A minibinder for a Comamonadaceae CAP domain

A histidine on a loop, facing the binder beside a strand of the target, was the landmark of this site. The target was a CAP domain-containing protein from Comamonadaceae, and the binder was a 69-residue minibinder. All the structures and binding effects described here came from computer prediction, with no laboratory test behind them.

Target sequence: MTTTAAPAINALRSVAQVCGAANFSAVGVLSWDARLAEAARAHSTDMAVNNFFSHTGSNGATLGGRVTAAGYAWTVVAENLTAGPGDLSAALNGWMNSPGHCQNLMLATVTQVGLACVRRQGSDQTPYWTMVLARP

Starting binder: MLEAIFELLRKGELSNPKIIFQRVGDKIEVRWDYKYNGEEYSGALIMDMSEEEVEAYKKEFPKIVIIRR

Co-folded model of the target and the binder:
């Protein structure tokens, strides 16, 4: 996952995109950040284990709180979630077809990214994908 | 910053949309959810945003926009 996710995300960001009807210019390269990836993994795990789909964790944890807890001091943070896509390409294509998620992917103000996919047998919506984009 | 999301809301093109604004320290978190082609999509963004901007979105879409403390 880690070795393929940042290049795929950056390929999308390297060209102009239309998110819904809104035009976005090509934006800068994101660096992978292990703390963002851990925040993403923890949240995908929470959703898979506890069988829910939300930006609010099962114990009430917020996006900002999860990223801070992972040791990342942020000024901007964004999160894209999806459940069901079987591979990275499907997850990214789904987000690009969603204007708000496409807008998050094309944020010029973020510089780092982490992403995780968690599968759990018996969960209704597996696998669970979390992408976290941030700027310190 | 929210132009893509709210443009689609104005056009009526989102099925069963939910938009939530919540204060996070001195910043505002905006969240959105929908299902597309059988798959769940949820996004969030935390940034600087004035309370006046949040209230304007609530006024425009009172049934879709939820403001939480």
């Amino acid at each position: 996952m880690t070795t393929t996710a940042a290049p795929a995300i950056n390929a999308l960001r390297s060209v102009a995109q239309v998110c819904g009807a809104a035009n976005f210019s090509a934006v800068g390269v994101l660096s992978w950040d292990a703390r963002l990836a851990e925040a993403a993994r923890a949240h995908s795990t929470d959703m898979a284990v506890n069988n829910f789909f939300s930006h609010t964790g099962s114990n009430g944890a917020t996006l900002g709180g999860r990223v801070t807890a992972a040791g990342y001091a942020w000024t901007v943070v964004a999160e894209n979630l999806t459940a069901g896509p079987g591979d990275l390409s499907a997850a990214l294509n789904g987000w690009m077809n969603s204007p708000g998620h496409c807008q998050n992917l094309m944020l010029a103000t973020v510089t780092q990214v982490g992403l995780a996919c968690v599968r759990r047998q018996g969960s209704d919506q597996t696998p669970y994908w979390t992408m976290v984009l941030a700027r310190p | 910053m929210l132009e893509a999301i709210f443009e689609l809301l104005r056009k009526g093109e989102l099925s069963n949309p939910k938009i939530i604004f919540q204060r996070v320290g001195d910043k505002i978190e905006v969240r959105w959810d929908y299902k597309y082609n059988g798959e769940e999509y949820s996004g969030a963004l935390i940034m600087d945003m004035s309370e006046e901007e949040v209230e304007a979105y609530k006024k425009e879409f009172p049934k879709i926009v939820i403001i939480r403390r």

That histidine was the target's H55. In the starting model, the binder's third strand, from E39 to I46, ran past it and paired with target residues V77, E79, L81 and A83 through backbone hydrogen bonds. The binder's second strand and first helix met the target helix carrying P99 to N104. Each trial edited the parent sequence, meaning the best design so far, and was compared with it. Below, edited residues always belong to the binder and their contact partners to the target.

Trial 1. The edits were W32F and S42A. W32, on the second strand, had packed against target G100, H101 and N104 and hydrogen-bonded to H101. S42 had touched F53, H55 and L81, with a side-chain hydrogen bond to H55. Within the binder, these changes left predicted affinity about the same, and the parent sequence was kept. F32 touched only G100, while A42 retained just the backbone bonds to H55 and H101. The lost contacts apparently mattered little in this setting.

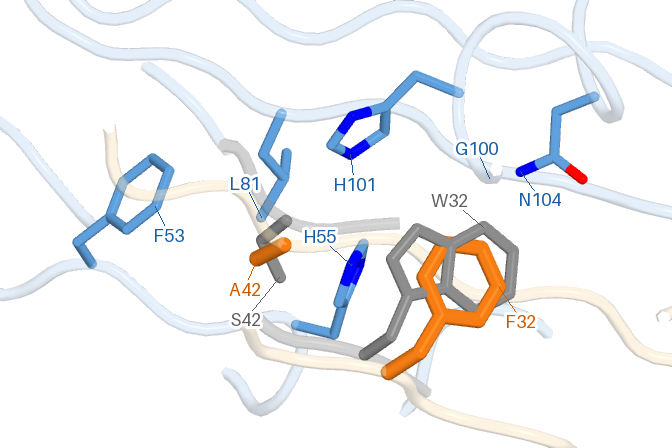
S42A and W32F near target F53, H55, L81, G100, H101 and N104, with old side chains gray, new ones orange and target residues blue. The close-ups each come from a single predicted structure, whose polar contacts are dashed; some don't hold up in repeat predictions, and the text doesn't count them.

Trial 2. A4R and E7R put arginines on the first helix. A4 had rested against target P99 and Q103, and E7 had grazed A21 and A22. The variant probably bound less strongly, according to the model, which could not place it with confidence. A long, charged side chain may have been hard to fit where alanine sat, although either edit could have been responsible.

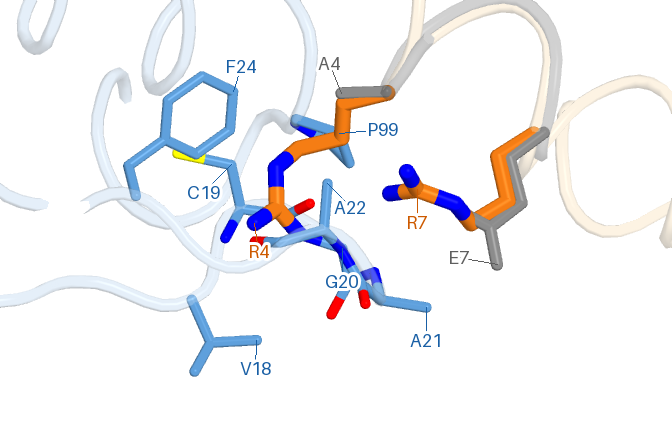
A4R and E7R, overlaid on the parent's pose, near target V18 to A22, F24 and P99.

Trial 3. Y41K and I46L both changed the third strand. Y41 had packed against target T82, G94 and W95, while I46 lay against L63, W74 and V77 and paired with the V77 backbone. The variant's predicted binding was weaker than the parent's, and no reliable pose emerged. Lysine replaced an aromatic face with a flexible, charged chain, and leucine lacks the beta branching that suits isoleucine to strands. Either could have loosened the fit.

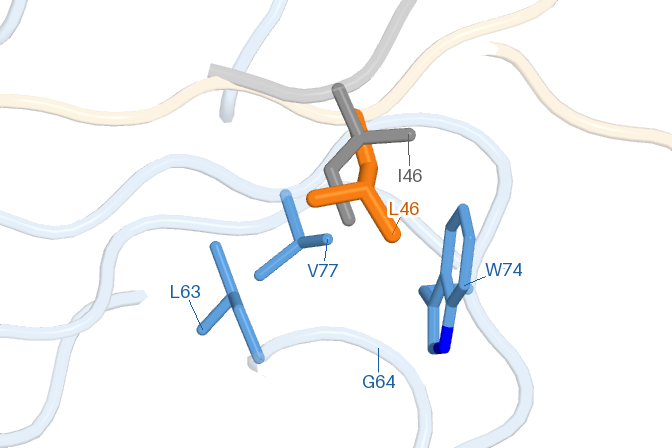
I46L beside target L63, G64, W74 and V77.

Trial 4. E7Q was paired with G43K. E7 had only brushed target A21 and A22, whereas the backbone of G43 had hydrogen-bonded to both H55 and H101. Computed affinity following these edits turned out lower, and the binder's placement was uncertain. Glycine lets a backbone approach its partners closely, so a lysine there plausibly crowded the histidines.

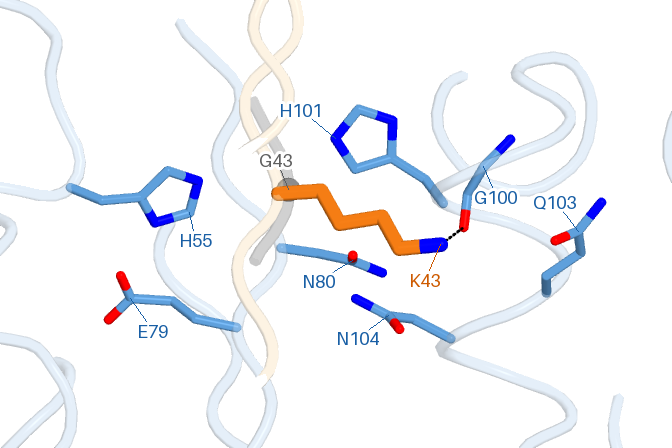
G43K among target H55, E79, N80, G100, H101, Q103 and N104.

Trial 5. E40M and A44P changed residues involved in strand pairing. E40 had touched target F53 and made backbone bonds to T82 and A83. A44 had touched H55 and made backbone bonds to E79 and N104. It seemed from the prediction that the pair was unfavorable to binding, and no dependable complex was found. Proline has no backbone NH to donate and fits poorly within a sheet, making it the likelier cause.

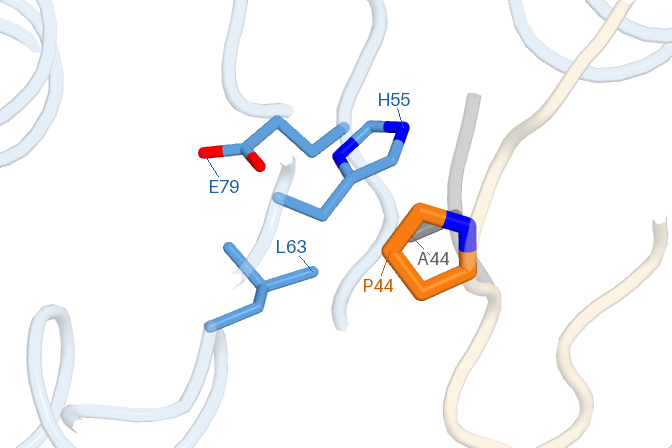
A44P beside target H55, L63 and E79.

Trial 6. The edits were M1F and R31M. M1 had touched target L107 and bonded through its backbone to Q103. R31, on the second strand, had lain against H55 and hydrogen-bonded to T56. In silico, the variant's affinity declined relative to the parent sequence, with no clear docking position. Methionine cannot reproduce arginine's hydrogen bond, which may have mattered, though the new terminal ring could also have contributed.

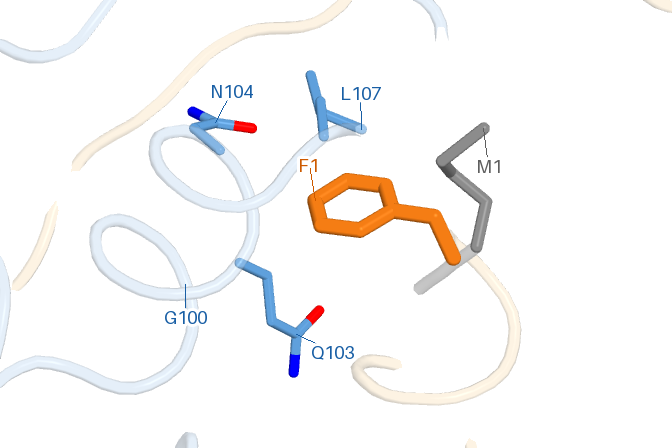
M1F near target G100, Q103, N104 and L107.

Trial 7. E7D shortened the helix residue that skimmed target A21 and A22, and A44E replaced the alanine beside H55 and E79. Within the binder, the changes decreased predicted affinity and left the pose unresolved. A glutamate at 44 would have brought bulk and negative charge close to the target's own E79, a possible source of repulsion.

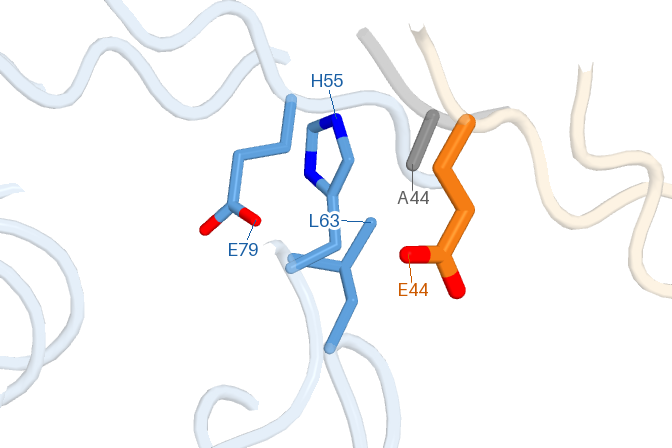
A44E beside target H55, L63 and E79.

Trial 8. K27D and L45D introduced aspartates. K27 had packed against target W74 and T75 and hydrogen-bonded to the T75 backbone, and L45 had rested on A78. The variant was predicted to bind less strongly, and its position could not be trusted. Aspartate is short, charged and a poor strand former, so it probably replaced neither lysine's reach nor leucine's nonpolar packing.

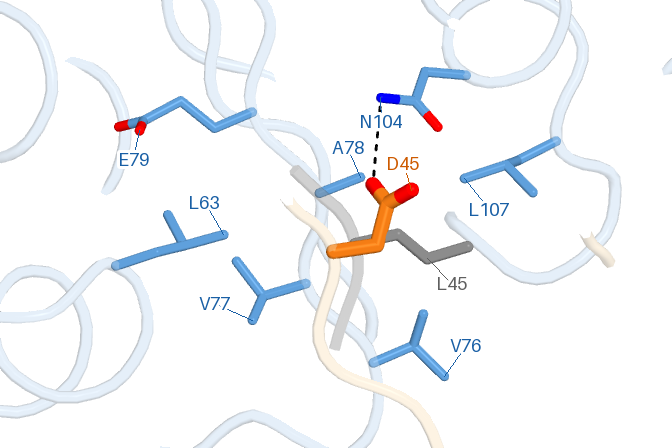
L45D near target L63, V76 to E79, N104 and L107.

Trial 9. I20V trimmed a residue on the first strand, and D48P changed the end of the third. Neither original residue had touched the target consistently. Here the modelled binding was stronger than the parent's, and both edits were carried forward. V20 stayed out of the interface, and P48 grazed target T75 and V76. Binder Y34 gained contact with P99, while the K27 bond to T75 and the S42 side-chain bond to H55 disappeared. These contacts did not explain the gain, though proline may have stiffened the strand's end.

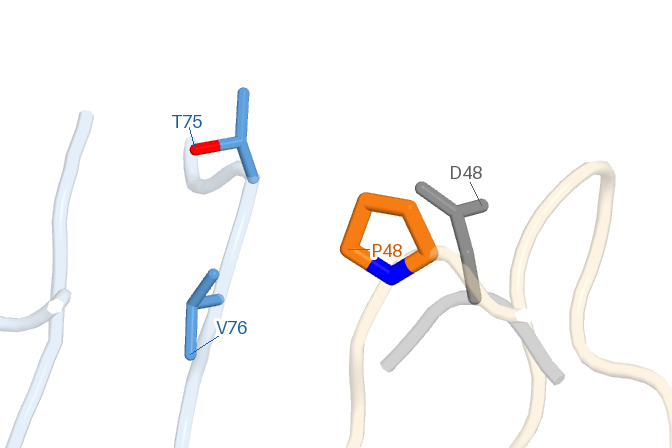
D48P beside target T75 and V76.

Trial 10. E7R was combined with P48M. In the new parent sequence, E7 had packed against target A22, and P48 had lightly touched T75 and V76. Predicted affinity following these edits turned out lower. R7 touched A21 and bonded to its backbone, but M48 made no lasting contact. Binder Y34 gained a hydrogen bond to S98, and R31 lost its bond to T56. Giving up the proline may have undone part of the earlier gain.

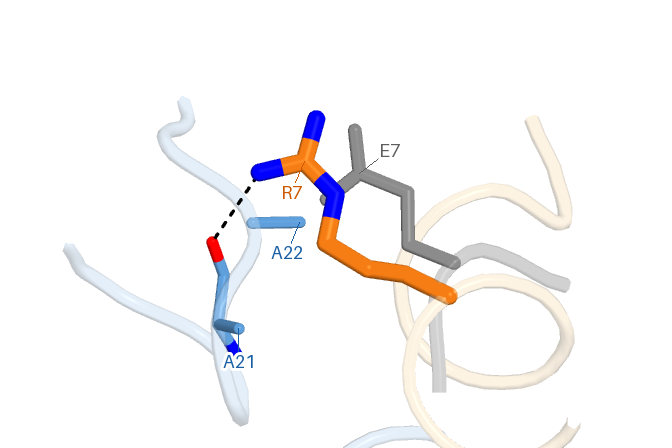
E7R beside target A21 and A22.

Trial 11. The edits were E7Q and Y41F. E7 had touched target A22, and in this parent Y41 had leaned on S98. It seemed that the pair was unfavorable to binding in the model. Q7 kept its packing and added a hydrogen bond to the A22 backbone, while F41 touched both S98 and H101. The contacts offered no explanation for the decline.

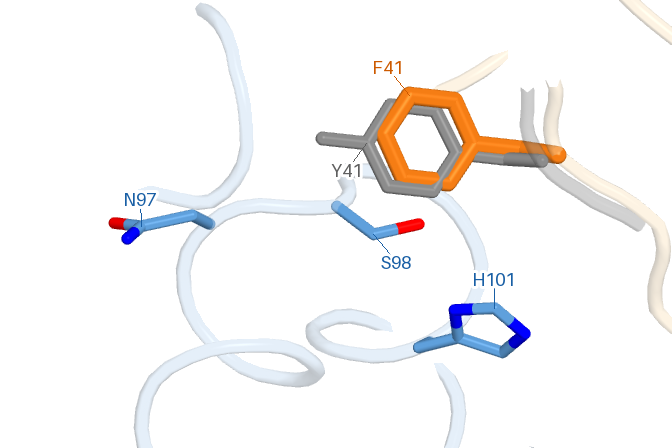
Y41F near target N97, S98 and H101.

Trial 12. K27D and R31S both changed the second strand. K27 had packed against target W74 and T75, and R31 had hydrogen-bonded to T56. In silico, affinity fell far below that of the parent sequence, and the model settled on no convincing pose. Both edits swapped a long, positive side chain for a short one, so lost reach or lost charge may have been the problem.

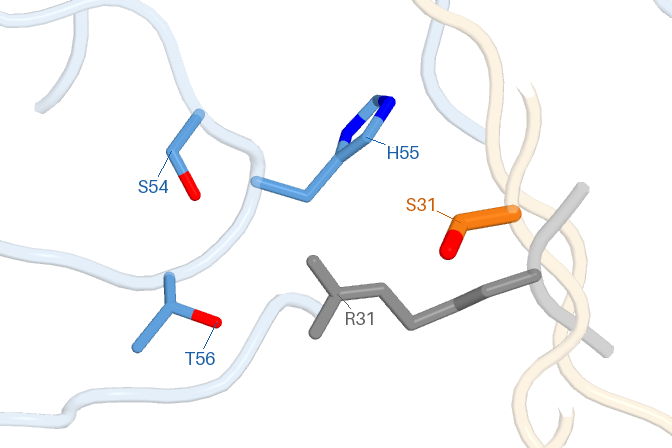
R31S near target S54, H55 and T56.

Trial 13. L8V and I46L exchanged one nonpolar residue for another at each position. L8, on the first helix, had packed against target G20 and P99. I46 had touched L63, W74 and V77 and paired with V77. Within the binder, these changes sharply decreased predicted affinity. The binder took a different pose, with V8 out of steady contact and L46 touching W74 and T75. Its backbone now paired with T75 instead of V77, suggesting that side-chain shape helped to hold the strand in register.

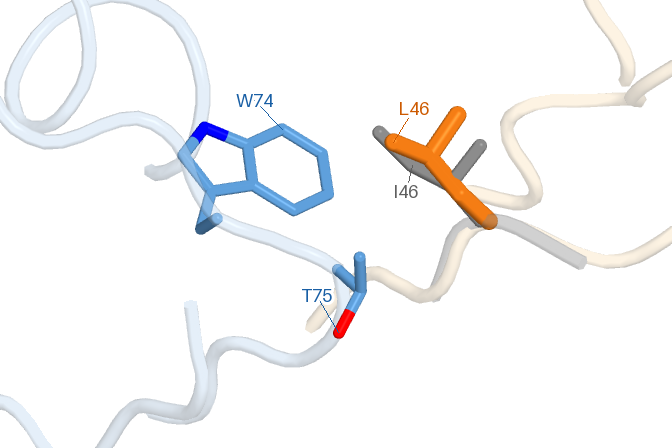
I46L beside target W74 and T75, with the parent overlaid on the variant's pose.

Trial 14. L2I was combined with W32F. L2 had grazed target Q103, and W32 had packed against G100 and N104. The variant probably bound less strongly, by the model's estimate. I2 still grazed Q103, and F32 touched only G100. Binder Y34 and S42 gained hydrogen bonds to S98 and H55, but A4 lost contact with C19 and P99, and E7 with A22. A loosened helix could account for this. Since W32F had been tolerated in trial 1, any cost of the smaller ring presumably depended on its surroundings.

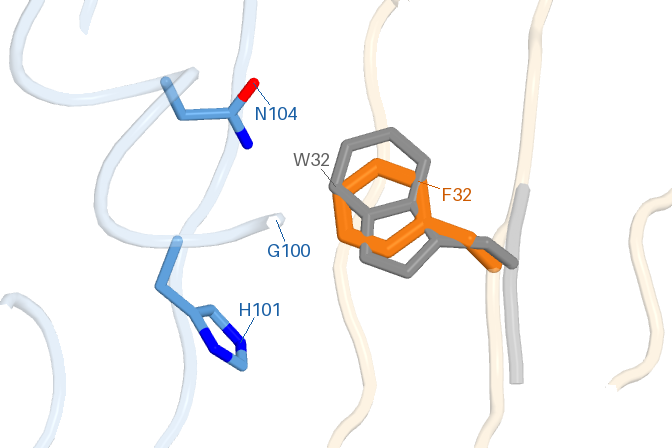
W32F beside target G100, H101 and N104.

Trial 15. V24E changed a loop residue that had skimmed target W74, and E51K changed a second-helix residue with no regular target contact. The predicted binding of this variant was far stronger than the parent's, and both edits were carried forward. Neither new residue touched the target steadily, but the pose shifted. Binder I5 and L8 gained packing against Q103, and L8 also reached A22. The backbone bonds from M1 and E3 to Q103 were lost, as was A4's contact with C19. The effect was presumably indirect, perhaps a reseating of the first helix, and could not be assigned to either edit.

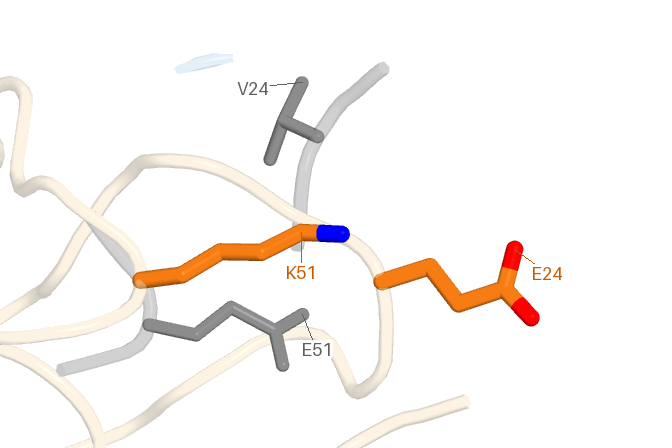
V24E and E51K, with the parent overlaid on the variant's pose and no target residue close enough to be drawn.

Trial 16. The edits were L8E and R31M. L8 had by now been nestled among target A21, A22, P99 and Q103, and R31 had hydrogen-bonded to T56. Computed affinity following the edits turned out far lower. E8 touched only P99, and M31 lay against H55 without the T56 bond. Binder K11 and E13 lost their contacts with A21, while M1 and E3 bonded to Q103 again. A charge in this largely nonpolar patch probably unseated the helix, and the missing arginine may have added to the cost.

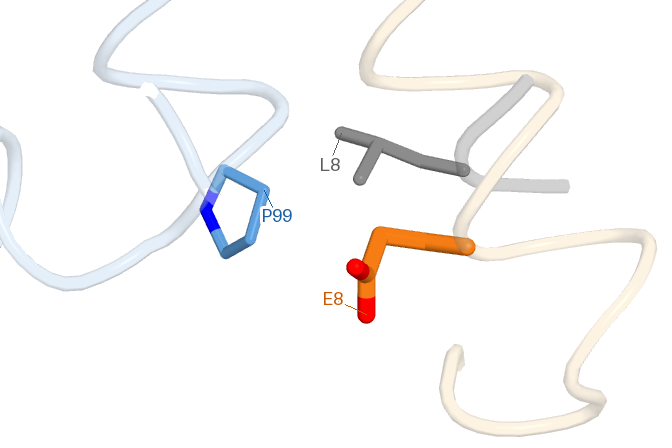
L8E beside target P99, with the parent overlaid on the variant's pose.

Trial 17. M1I was paired with Y41L. M1 had made no consistent contact in this parent, while Y41 had packed against target T82, G94 and W95. It seemed from the model that the pair was strongly unfavorable to binding. I1 reached L107, and L41 touched H101 in place of the tyrosine's partners. Binder Y34 lost its hold on N97, and Y36 its hydrogen bond to N93. The tyrosine at 41 may therefore have supported the neighboring tyrosines too.

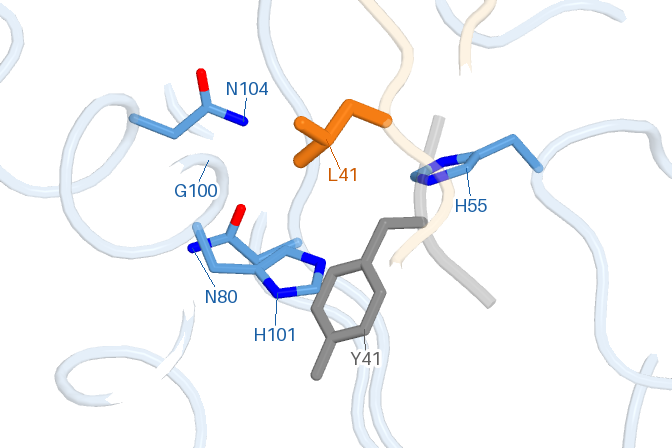
Y41L near target H55, N80, G100, H101 and N104, with the parent overlaid on the variant's pose.

Trial 18. V30G and Y36E changed the second strand. V30 had no steady target contact, whereas Y36 had hydrogen-bonded to target N93 and packed against G94 and N97. In silico, affinity declined steeply relative to the parent sequence. G30 remained out of contact, and E36 only grazed N97 and P99. Binder I5 and L8 lost their packing on Q103, which M1 and A4 contacted instead. Losing the ring probably hurt, and glycine may also have weakened the binder's own sheet.

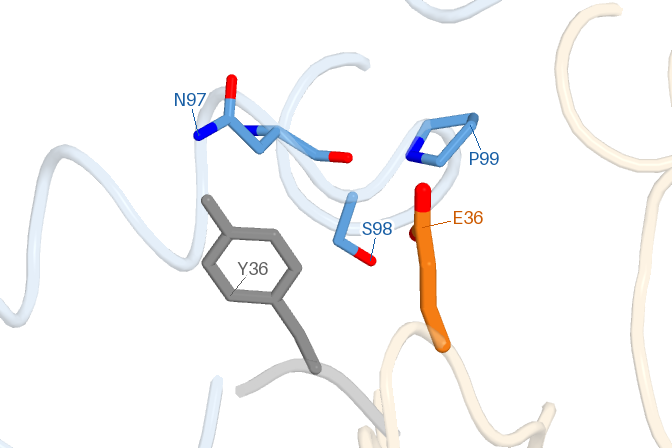
Y36E near target N97, S98 and P99, with the parent overlaid on the variant's pose.

The best design overall was the variant from trial 15, carrying I20V, V24E, D48P and E51K. It was predicted to bind far better than the starting binder, with a confidently modelled interface.

Final binder: MLEAIFELLRKGELSNPKIVFQREGDKIEVRWDYKYNGEEYSGALIMPMSKEEVEAYKKEFPKIVIIRR

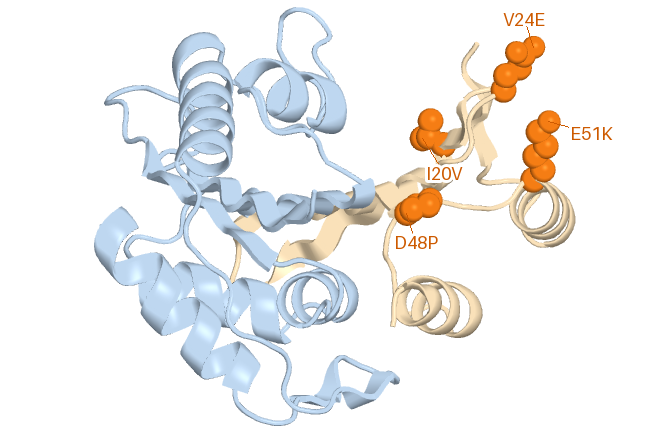
The final complex, with the target pale blue, the binder pale orange and side chains that differ from the start as orange spheres.

Because edits came in pairs, the lessons for single positions remained inferences. Above all, the predictions favored an intact strand from binder E39 to I46, paired with target V77 to A83. That meant keeping glycine at 43 and alanine at 44 near target H55, leucine at 45 against A78 and L107, and isoleucine at 46 against L63, W74 and V77. Position 42 tolerated alanine in the one pairing tried.

Around that strand, the predictions favored tyrosines at binder positions 34, 36 and 41, facing the target helix from N93 to S98, and a large aromatic at 32, with tryptophan the safer choice. They also favored leucine at 8 against target A21, A22, P99 and Q103, and long, positive side chains at 27 and 31, reaching W74 and T56. The changes to avoid were charge, added bulk or proline at 43 and 44, acidic replacements for nonpolar or aromatic contacts, and shorter side chains at 27 and 31. The predicted gains came from keeping those interface residues and editing positions at or beyond the rim.